# Fitting a nanobody to the strands of ribonuclease P protein component 1

This site on ribonuclease P protein component 1 from Thermoprotei posed a mixed chemical problem. Its strands presented aliphatic and aromatic side chains beside charged groups and exposed backbone, so a nanobody had to cover greasy surface while compensating polar atoms for the water they lost. None of these binders was made or assayed, and all structures and outcomes were computed.

Target sequence: MRRGSDNIYHHILIGLETEIISSTDPSLENIKGIVVDETARTLKIYSPDDNKIRIVSKIGTVFKFKIPETMEEIIVMGDRLLGRPGQRIKKVIRI

Starting nanobody: EVQLVESGGGLVQPGGSLRLSCAASGFIIEFVAVSWVRQAPGKGLEWIGRIRFGDIPDYNPSLKSLVTISRDNSKNTLYLQMNSLRAEDTATYYCAKASHGSLTPPPSLSNLDYWGQGTTVTVSS

Computed backbone of the complex, before any changes:
């Protein structure tokens, strides 16, 4: 499965390395970890550095993901990730 | 504190089998890739395999038929089952935790941040 900046909205985020770049909850900023679960509105992030699991709202949070296939780092506004992978795929708009 | 403790090493006859254990603490083994690596006397490190989040094992192709990696998440413990052992399998066996990523392509030893002290396996007639 190939993930990149232009198609991350369509893929399962579980298993990706992530960093919280910005959050309405300042205690979450700079938390690094692994996405271990996802709901329509949240990511569950496990941080091995402090051995804690956090449930993080997609709304109000900016995430950085590391794409293991390409080693690319992608910054994504969590508002754009609402919904589960199959449910947030948008139809291509012909222009 | 992250700790990894290997056990189960010892003397075994050629053709025999052995099961090694790696008890982990300070992190949740279910969510992080953990590898087995060995070092024969006077040789470099050889990656054996790992198990990733989702119970997905990856093996060194040259060892795949000889080893099975599994884990018990309720005990936070990784296992290495070795069969049909040969003299060249004599080594110190380590378990090692990957930094952060569970989907990282198959392996570079440079991505392993915490290592156990190792358990020694001797295969001798």
């Amino acid at each position: 499965m190939r993930r990149g900046s232009d198609n991350i909205y369509h893929h399962i985020l579980i298993g990706l390395e992530t960093e919280i770049i910005s959050s309405t909850d300042p205690s979450l900023e700079n938390i690094k970890g692994i996405v271990v679960d996802e709901t329509a509105r949240t990511l569950k992030i496990y941080s091995p550095d402090d051995n804690k699991i956090r449930i993080v709202s997609k709304i109000g949070t900016v995430f950085k993901f590391k794409i293991p296939e390409t080693m690319e780092e992608i910054i994504v506004m969590g508002d754009r990730l609402l919904g589960r992978p199959g449910q947030r795929i948008k139809k291509v708009i012909r222009i | 504190e992250v700790q990894l403790v290997e056990s189960g090493g010892g003397l075994v006859q050629p053709g025999g089998s052995l099961r090694l254990s790696c008890a982990a603490s300070g992190f949740i083994i279910e969510f992080v890739a953990v590898s087995w690596v060995r070092q024969a006397p006077g040789k470099g490190l050889e990656w054996i395999g790992r198990i990733r989040f989702g119970d997905i094992p990856d093996y060194n192709p040259s060892l795949k038929s000889l080893v099975t990696i599994s884990r018990d998440n309720s005990k936070n413990t990784l296992y290495l089952q070795m069969n049909s052992l040969r003299a060249e399998d004599t080594a110190t066996y380590y378990c090692a935790k990957a930094s952060h990523g569970s989907l990282t392509p198959p392996p570079s030893l440079s991505n392993l941040d915490y290592w156990g002290q190792g358990t020694t396996v001797t295969v001798s007639s």

Numbering runs sequentially along each chain, without an antibody scheme. Initially, binder Ile28, Phe31 and Val32 in CDR1 gathered around target Tyr46, and Phe53 in CDR2 lay against target Ile14 and Val36. CDR3 reached target Gly15, Glu17, Lys32 and Pro68. Every mutation was in the binder, and each trial was compared with the best variant so far, called the working design.

## CDR1 and its CDR3 partners

Consider Ile28Thr with Lys97Leu, which was predicted to worsen binding greatly. Binder Ile28 had rested on target Tyr46 and hydrogen-bonded to it through the backbone, while Lys97 only grazed target Pro48. The variant could not be placed reliably, and the trial did not separate the two mutations. Neither was kept.

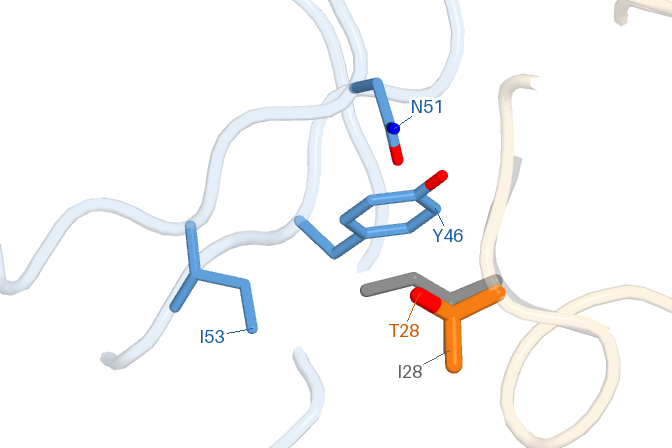
Ile28Thr overlaid on the earlier pose near target Tyr46, Asn51 and Ile53, with the old side chain gray, the new one orange and target residues blue. Throughout, dashed lines are the polar contacts of just the one model drawn; the text counts only contacts that most of the models share.

Phe31Ile within CDR1 disfavored predicted binding and was dropped. The phenylalanine had covered target Val36 and Tyr46, whereas the isoleucine variant had no dependable binding geometry. A branched aliphatic group may have lacked the reach and flat face needed to span both.

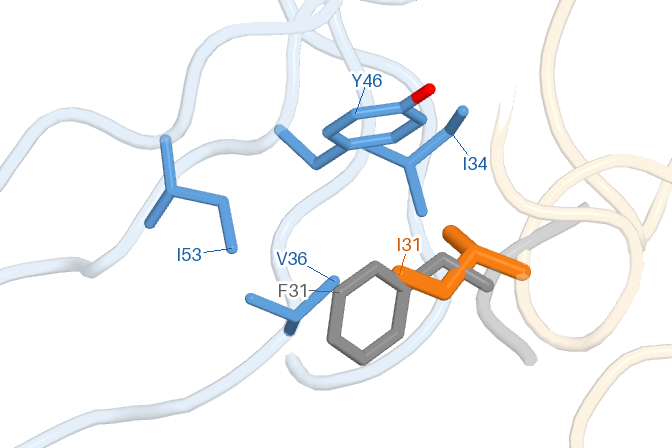
Phe31Ile beside target Ile34, Val36, Tyr46 and Ile53.

Once Phe31Tyr and Leu103Asn were made, the binder was expected to grip more tightly, and both entered the working design. Tyr31 kept the ring contacts with target Val36 and Tyr46. Leu103 had leaned on target Pro68, but Asn103 settled against target Glu17, hydrogen-bonding through both side chain and backbone.

Around it, binder Gly101 and Ser102 gained backbone bonds to target Lys66 and Glu17, respectively. Binder His100 reached target Gly33, and Pro105 eased off target Pro68. An amide suits a carboxylate partner, although this trial alone could not assign the credit.

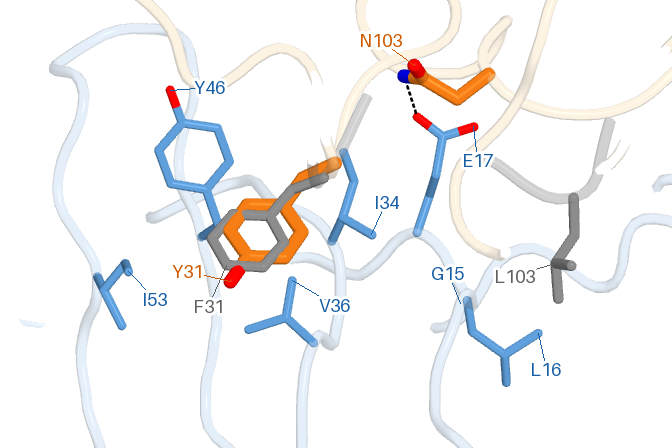
Phe31Tyr and Leu103Asn with target residues including Glu17, Ile34, Val36 and Tyr46.

## The middle of CDR3

Consider Ser102His, which tended to worsen modelled binding and was set aside. The backbone bond from position 102 to target Glu17 survived, but binder Asn103 lost its side-chain bond to that glutamate. The bulkier ring may have disturbed its neighbor's alignment.

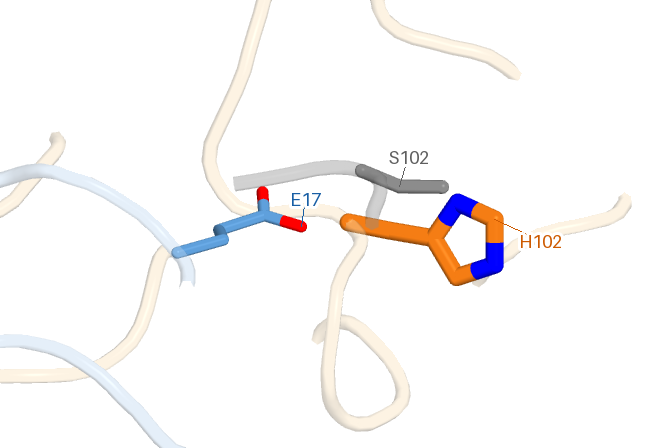
Ser102His next to target Glu17.

Pro105Gly within CDR3 favored predicted binding and was carried forward. Both residues merely brushed target Pro68 and Met71, so the contacts did not explain the gain. Removing proline's backbone restriction possibly let the loop sit with less strain.

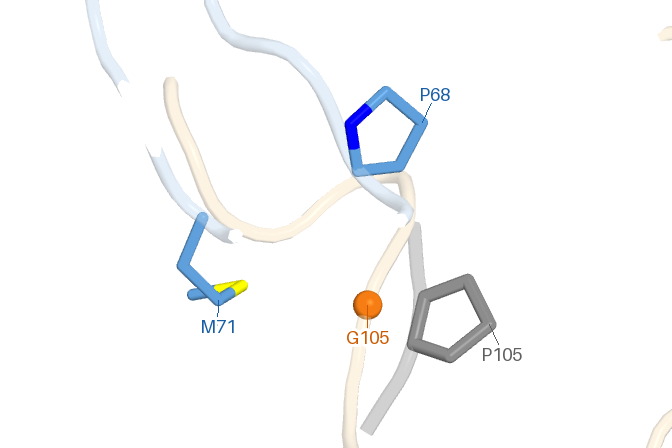
Pro105Gly near target Pro68 and Met71.

## CDR2 and the aliphatic patch

With Phe53Ile in place, the computed grip was looser than the working design's. Binder Phe53 had covered target Ile14, Gly15 and Val36, a patch the isoleucine only skimmed. Binder Asn103 picked up target Ile34, but this apparently did not make up for the lost ring.

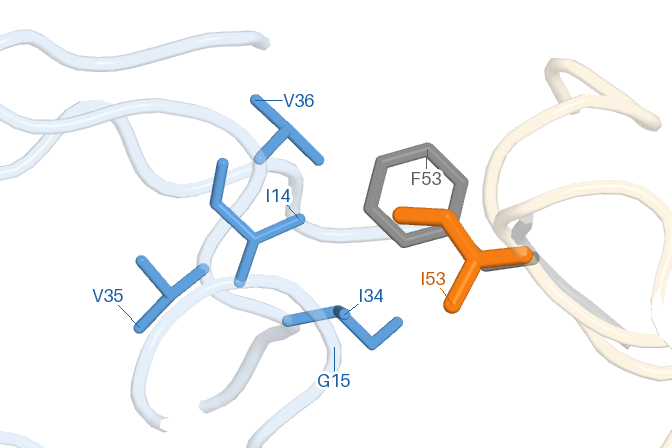
Phe53Ile facing target Ile14, Gly15, Ile34, Val35 and Val36.

Consider Phe53Met, which was also predicted to weaken binding. Methionine held on to target Val36 but gave up packing against Ile14 and Gly15. Both replacements were hydrophobic, suggesting that the patch needed the breadth of a ring as well. Phe53 stayed.

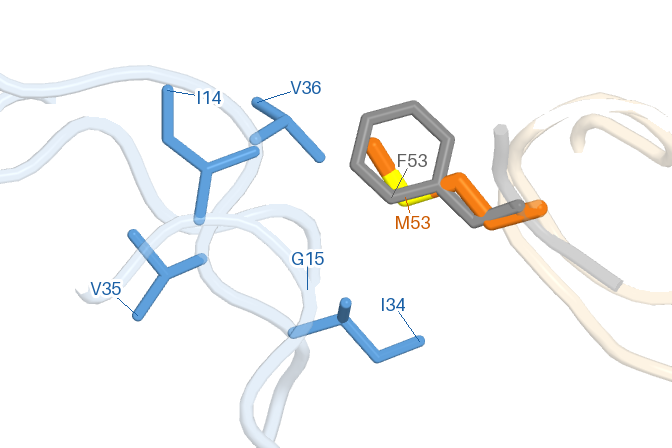
Phe53Met facing target Ile14, Gly15, Ile34, Val35 and Val36.

## Around target Lys32, Pro68 and Tyr46

His100Gln within CDR3 had a neutral influence on predicted binding and was not adopted. Histidine had lain against target Glu17, Lys32 and Gly33. Glutamine kept Lys32, reached target Pro48 and Asp49, and hydrogen-bonded to the aspartate's side chain and backbone. Elsewhere, binder Gly26, Asn103 and Thr104 gained contacts while Val32 left target Tyr46. The extra hydrogen bonds seemingly just balanced the lost packing.

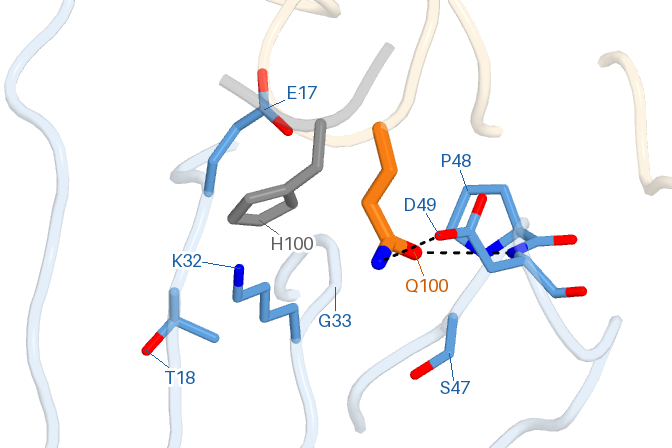
His100Gln among target Glu17, Lys32, Gly33, Pro48 and Asp49.

Once Thr104Lys was made, the binder was expected to hold far more loosely. Threonine had sat against target Pro68, whereas lysine found no lasting partner. Binder His100 also lost target Lys32 and Gly33, and Gly101 lost a backbone bond to target Glu17. The long, charged chain seemed to unsettle the loop and was rejected.

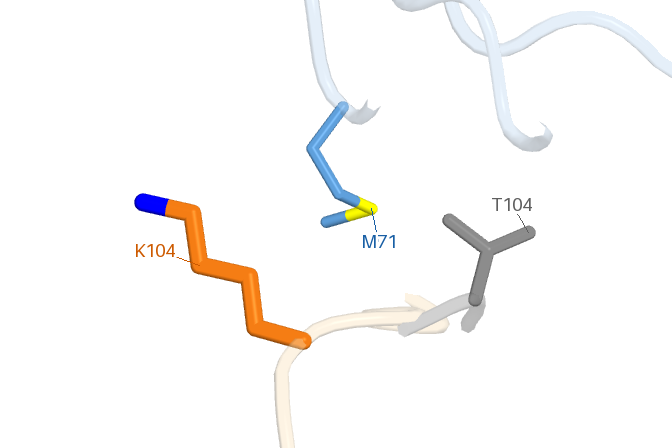
Thr104Lys near target Met71, with the earlier binder overlaid on the new pose.

Consider the reversal Tyr31Phe, which left computed binding about the same. Either ring covered target Val36 and Tyr46, so the hydroxyl appeared dispensable. That pointed to Leu103Asn as the likely source of the earlier paired gain. The working design retained Tyr31.

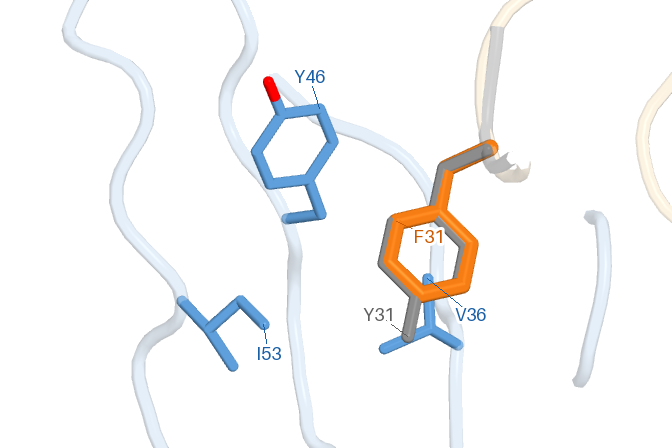
Tyr31Phe beside target Val36, Tyr46 and Ile53.

Thr104Arg within CDR3 disfavored modelled binding. Arginine preserved the contact with target Pro68 and added Gly15, but binder Pro106 came away from target Met71. Together with the lysine result, this suggested a position poorly suited to long cationic side chains. Threonine remained.

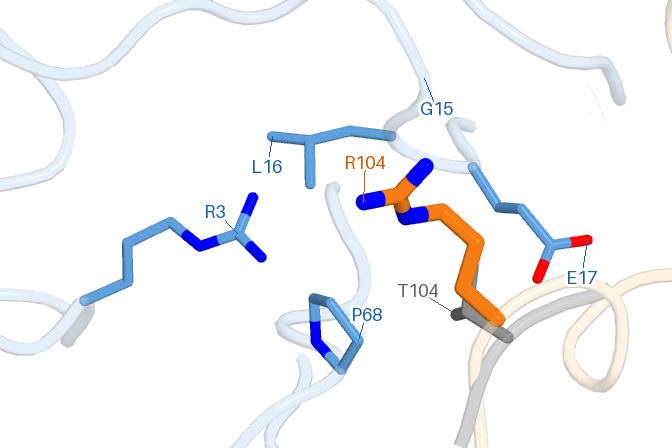
Thr104Arg with target Arg3, Gly15, Glu17 and Pro68.

## The CDR3 base, CDR1 and the approach to target Glu17

Once Lys97Asn was made, the predicted grip became far looser, and the mutation was discarded. Lysine had made only glancing contact with target Pro48, yet the variant had no trustworthy placement. Direct contacts could not explain this. Since both variants lacking Lys97 fared badly, it may have supported the shape of CDR3.

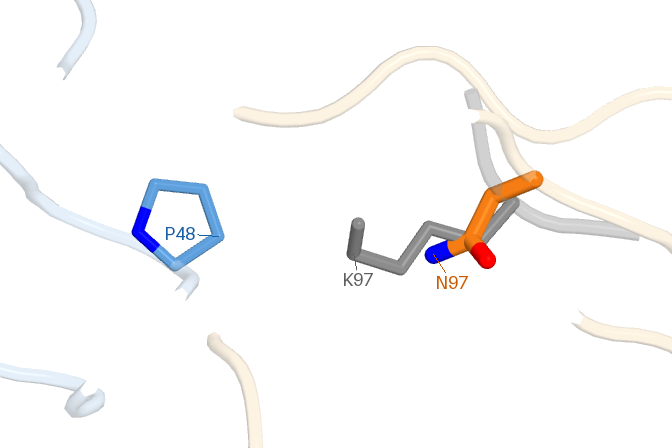
Lys97Asn near target Pro48, with the variant overlaid on the earlier pose.

Consider Ile28Val with Ser102Gly, which together tended to leave predicted binding alone. Val28 reproduced isoleucine's packing and backbone bond to target Tyr46. Gly102 lost serine's backbone bond to target Glu17, while binder Thr104 gained one. Both smaller residues seemed tolerated, though opposing effects could have cancelled. Neither was carried forward.

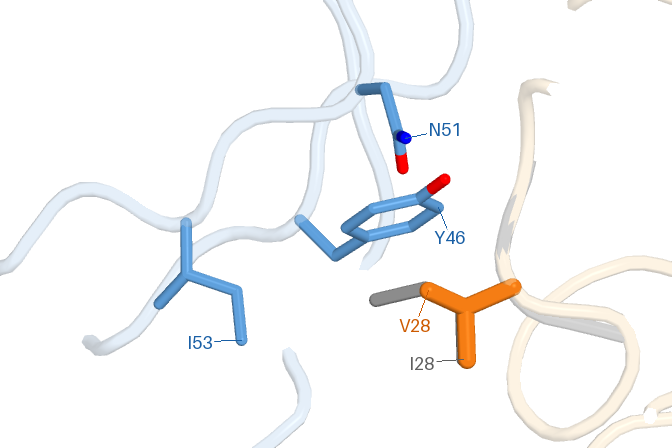
Ile28Val beside target Tyr46, Asn51 and Ile53.

Ser102Arg within the binding loop disfavored computed binding and was dropped. Arginine lay against target Gly15 instead of bonding to Glu17. Binder Gly101 lost its bond to target Lys66, and Val32 slipped off target Tyr46. The histidine, glycine and arginine results together suggested that position 102 preferred a small residue.

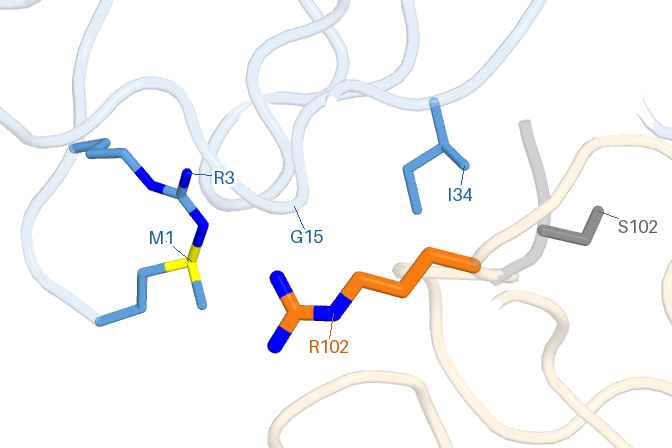
Ser102Arg near target Met1, Arg3, Gly15 and Ile34, with the earlier binder overlaid on the new pose.

After Ser99Gly, the binder was expected to hold more tightly, and this became the working design. Position 99 scarcely met target Glu17 before or after. Farther along the loop, however, Asn103 gained packing against target Ile34, and the Thr104 side chain hydrogen-bonded to target Glu17. Glycine probably acted indirectly, allowing a backbone shape that positioned those residues better.

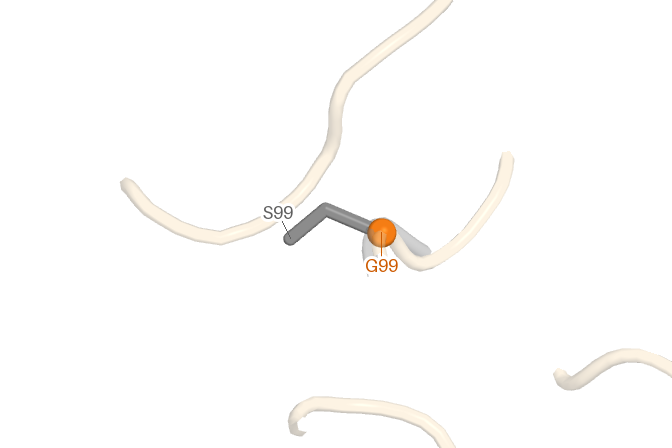
Ser99Gly, with no target residue close enough to be drawn.

Consider Phe27Asp, which sharply worsened predicted binding and was not kept. Phenylalanine had only skirted target Tyr46 and Asn51, and aspartate did likewise while also brushing Pro48. Binder Thr104 lost its bond to target Glu17. The local contacts explained little, but replacing a hydrophobic ring with a charge may have disrupted the internal packing of CDR1.

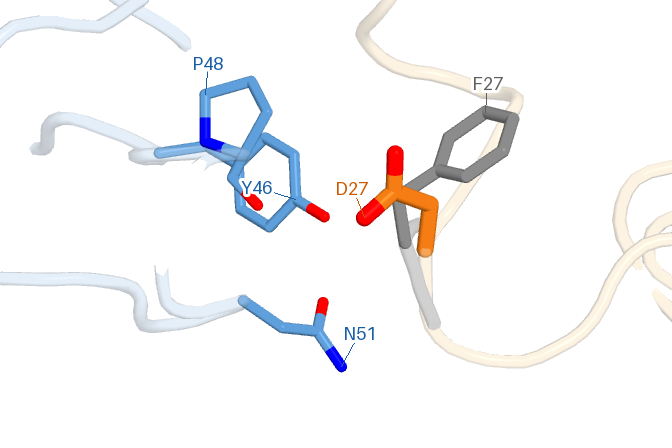
Phe27Asp near target Tyr46, Pro48 and Asn51.

Gly101Leu within CDR3 strongly disfavored modelled binding, so glycine stayed. Its backbone had bonded to target Glu17 and Lys66, which leucine hardly reached, and binder Thr104 lost its Glu17 bond too. Such a close approach plausibly required glycine's small size or unusual backbone angles.

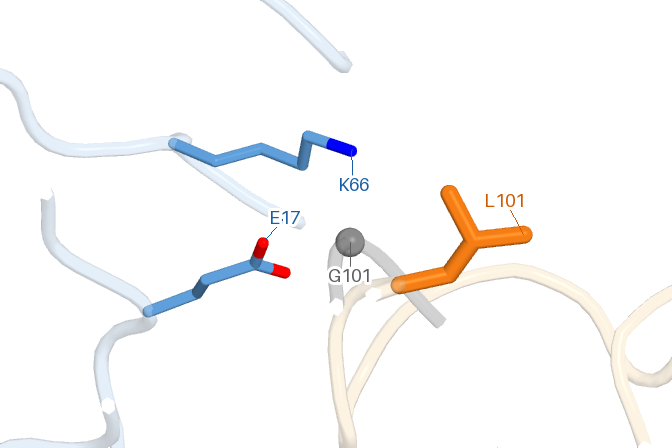
Gly101Leu beside target Glu17 and Lys66.

Once His100Phe and Asn103Leu were made, the predicted grip loosened, and neither was retained. Phe100 kept target Lys32 and Gly33 but traded Glu17 for Thr18. Leu103 kept its packing and backbone bond to target Glu17 but lost the side-chain bond and the contact with target Ile34. Binder Phe53 gained that isoleucine, while Val32 lost target Tyr46. Removing polar partners from the carboxylate was a plausible cause, though neither mutation was isolated.

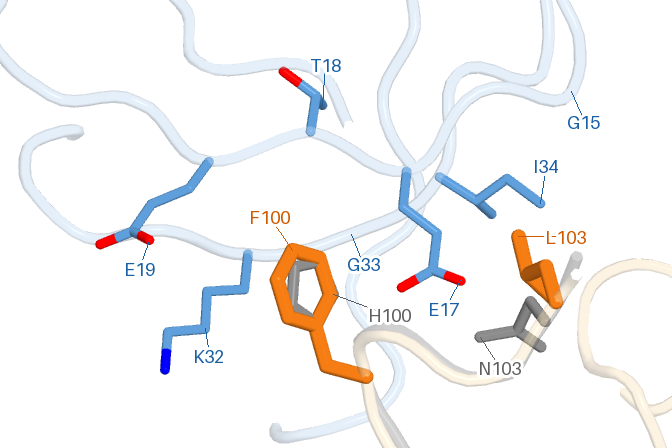
His100Phe and Asn103Leu among target Glu17, Thr18, Lys32, Gly33 and Ile34.

## The interface as a whole

The best design carried Phe31Tyr, Ser99Gly, Leu103Asn and Pro105Gly. Its predicted binding was far better than the starting nanobody's, with moderate confidence in the modelled interface.

Best sequence: EVQLVESGGGLVQPGGSLRLSCAASGFIIEYVAVSWVRQAPGKGLEWIGRIRFGDIPDYNPSLKSLVTISRDNSKNTLYLQMNSLRAEDTATYYCAKAGHGSNTGPPSLSNLDYWGQGTTVTVSS

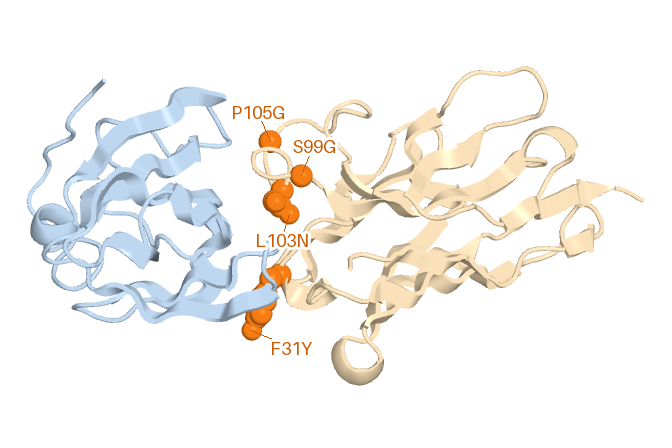
The whole complex, with the target pale blue, the binder pale orange and side chains that differ from the start as orange spheres.

On the hydrophobic side, the predictions favored aromatic rings: Phe or Tyr at binder position 31 over target Val36 and Tyr46, and Phe53 over target Ile14, Gly15 and Val36. An aliphatic Ile, or probably Val, suited binder position 28.

Around target Glu17 and Lys66, they favored a close-fitting CDR3 with Gly101, a small residue at 102, and hydrogen-bonding Asn103 and Thr104. His or Gln served at 100, and glycine was preferred at 99 and 105.

The predictions argued against aliphatic replacements for the rings, bulk at 101 or 102, and long positive side chains at 104. They also favored preserving binder Phe27 and Lys97, even though both made little contact with the target.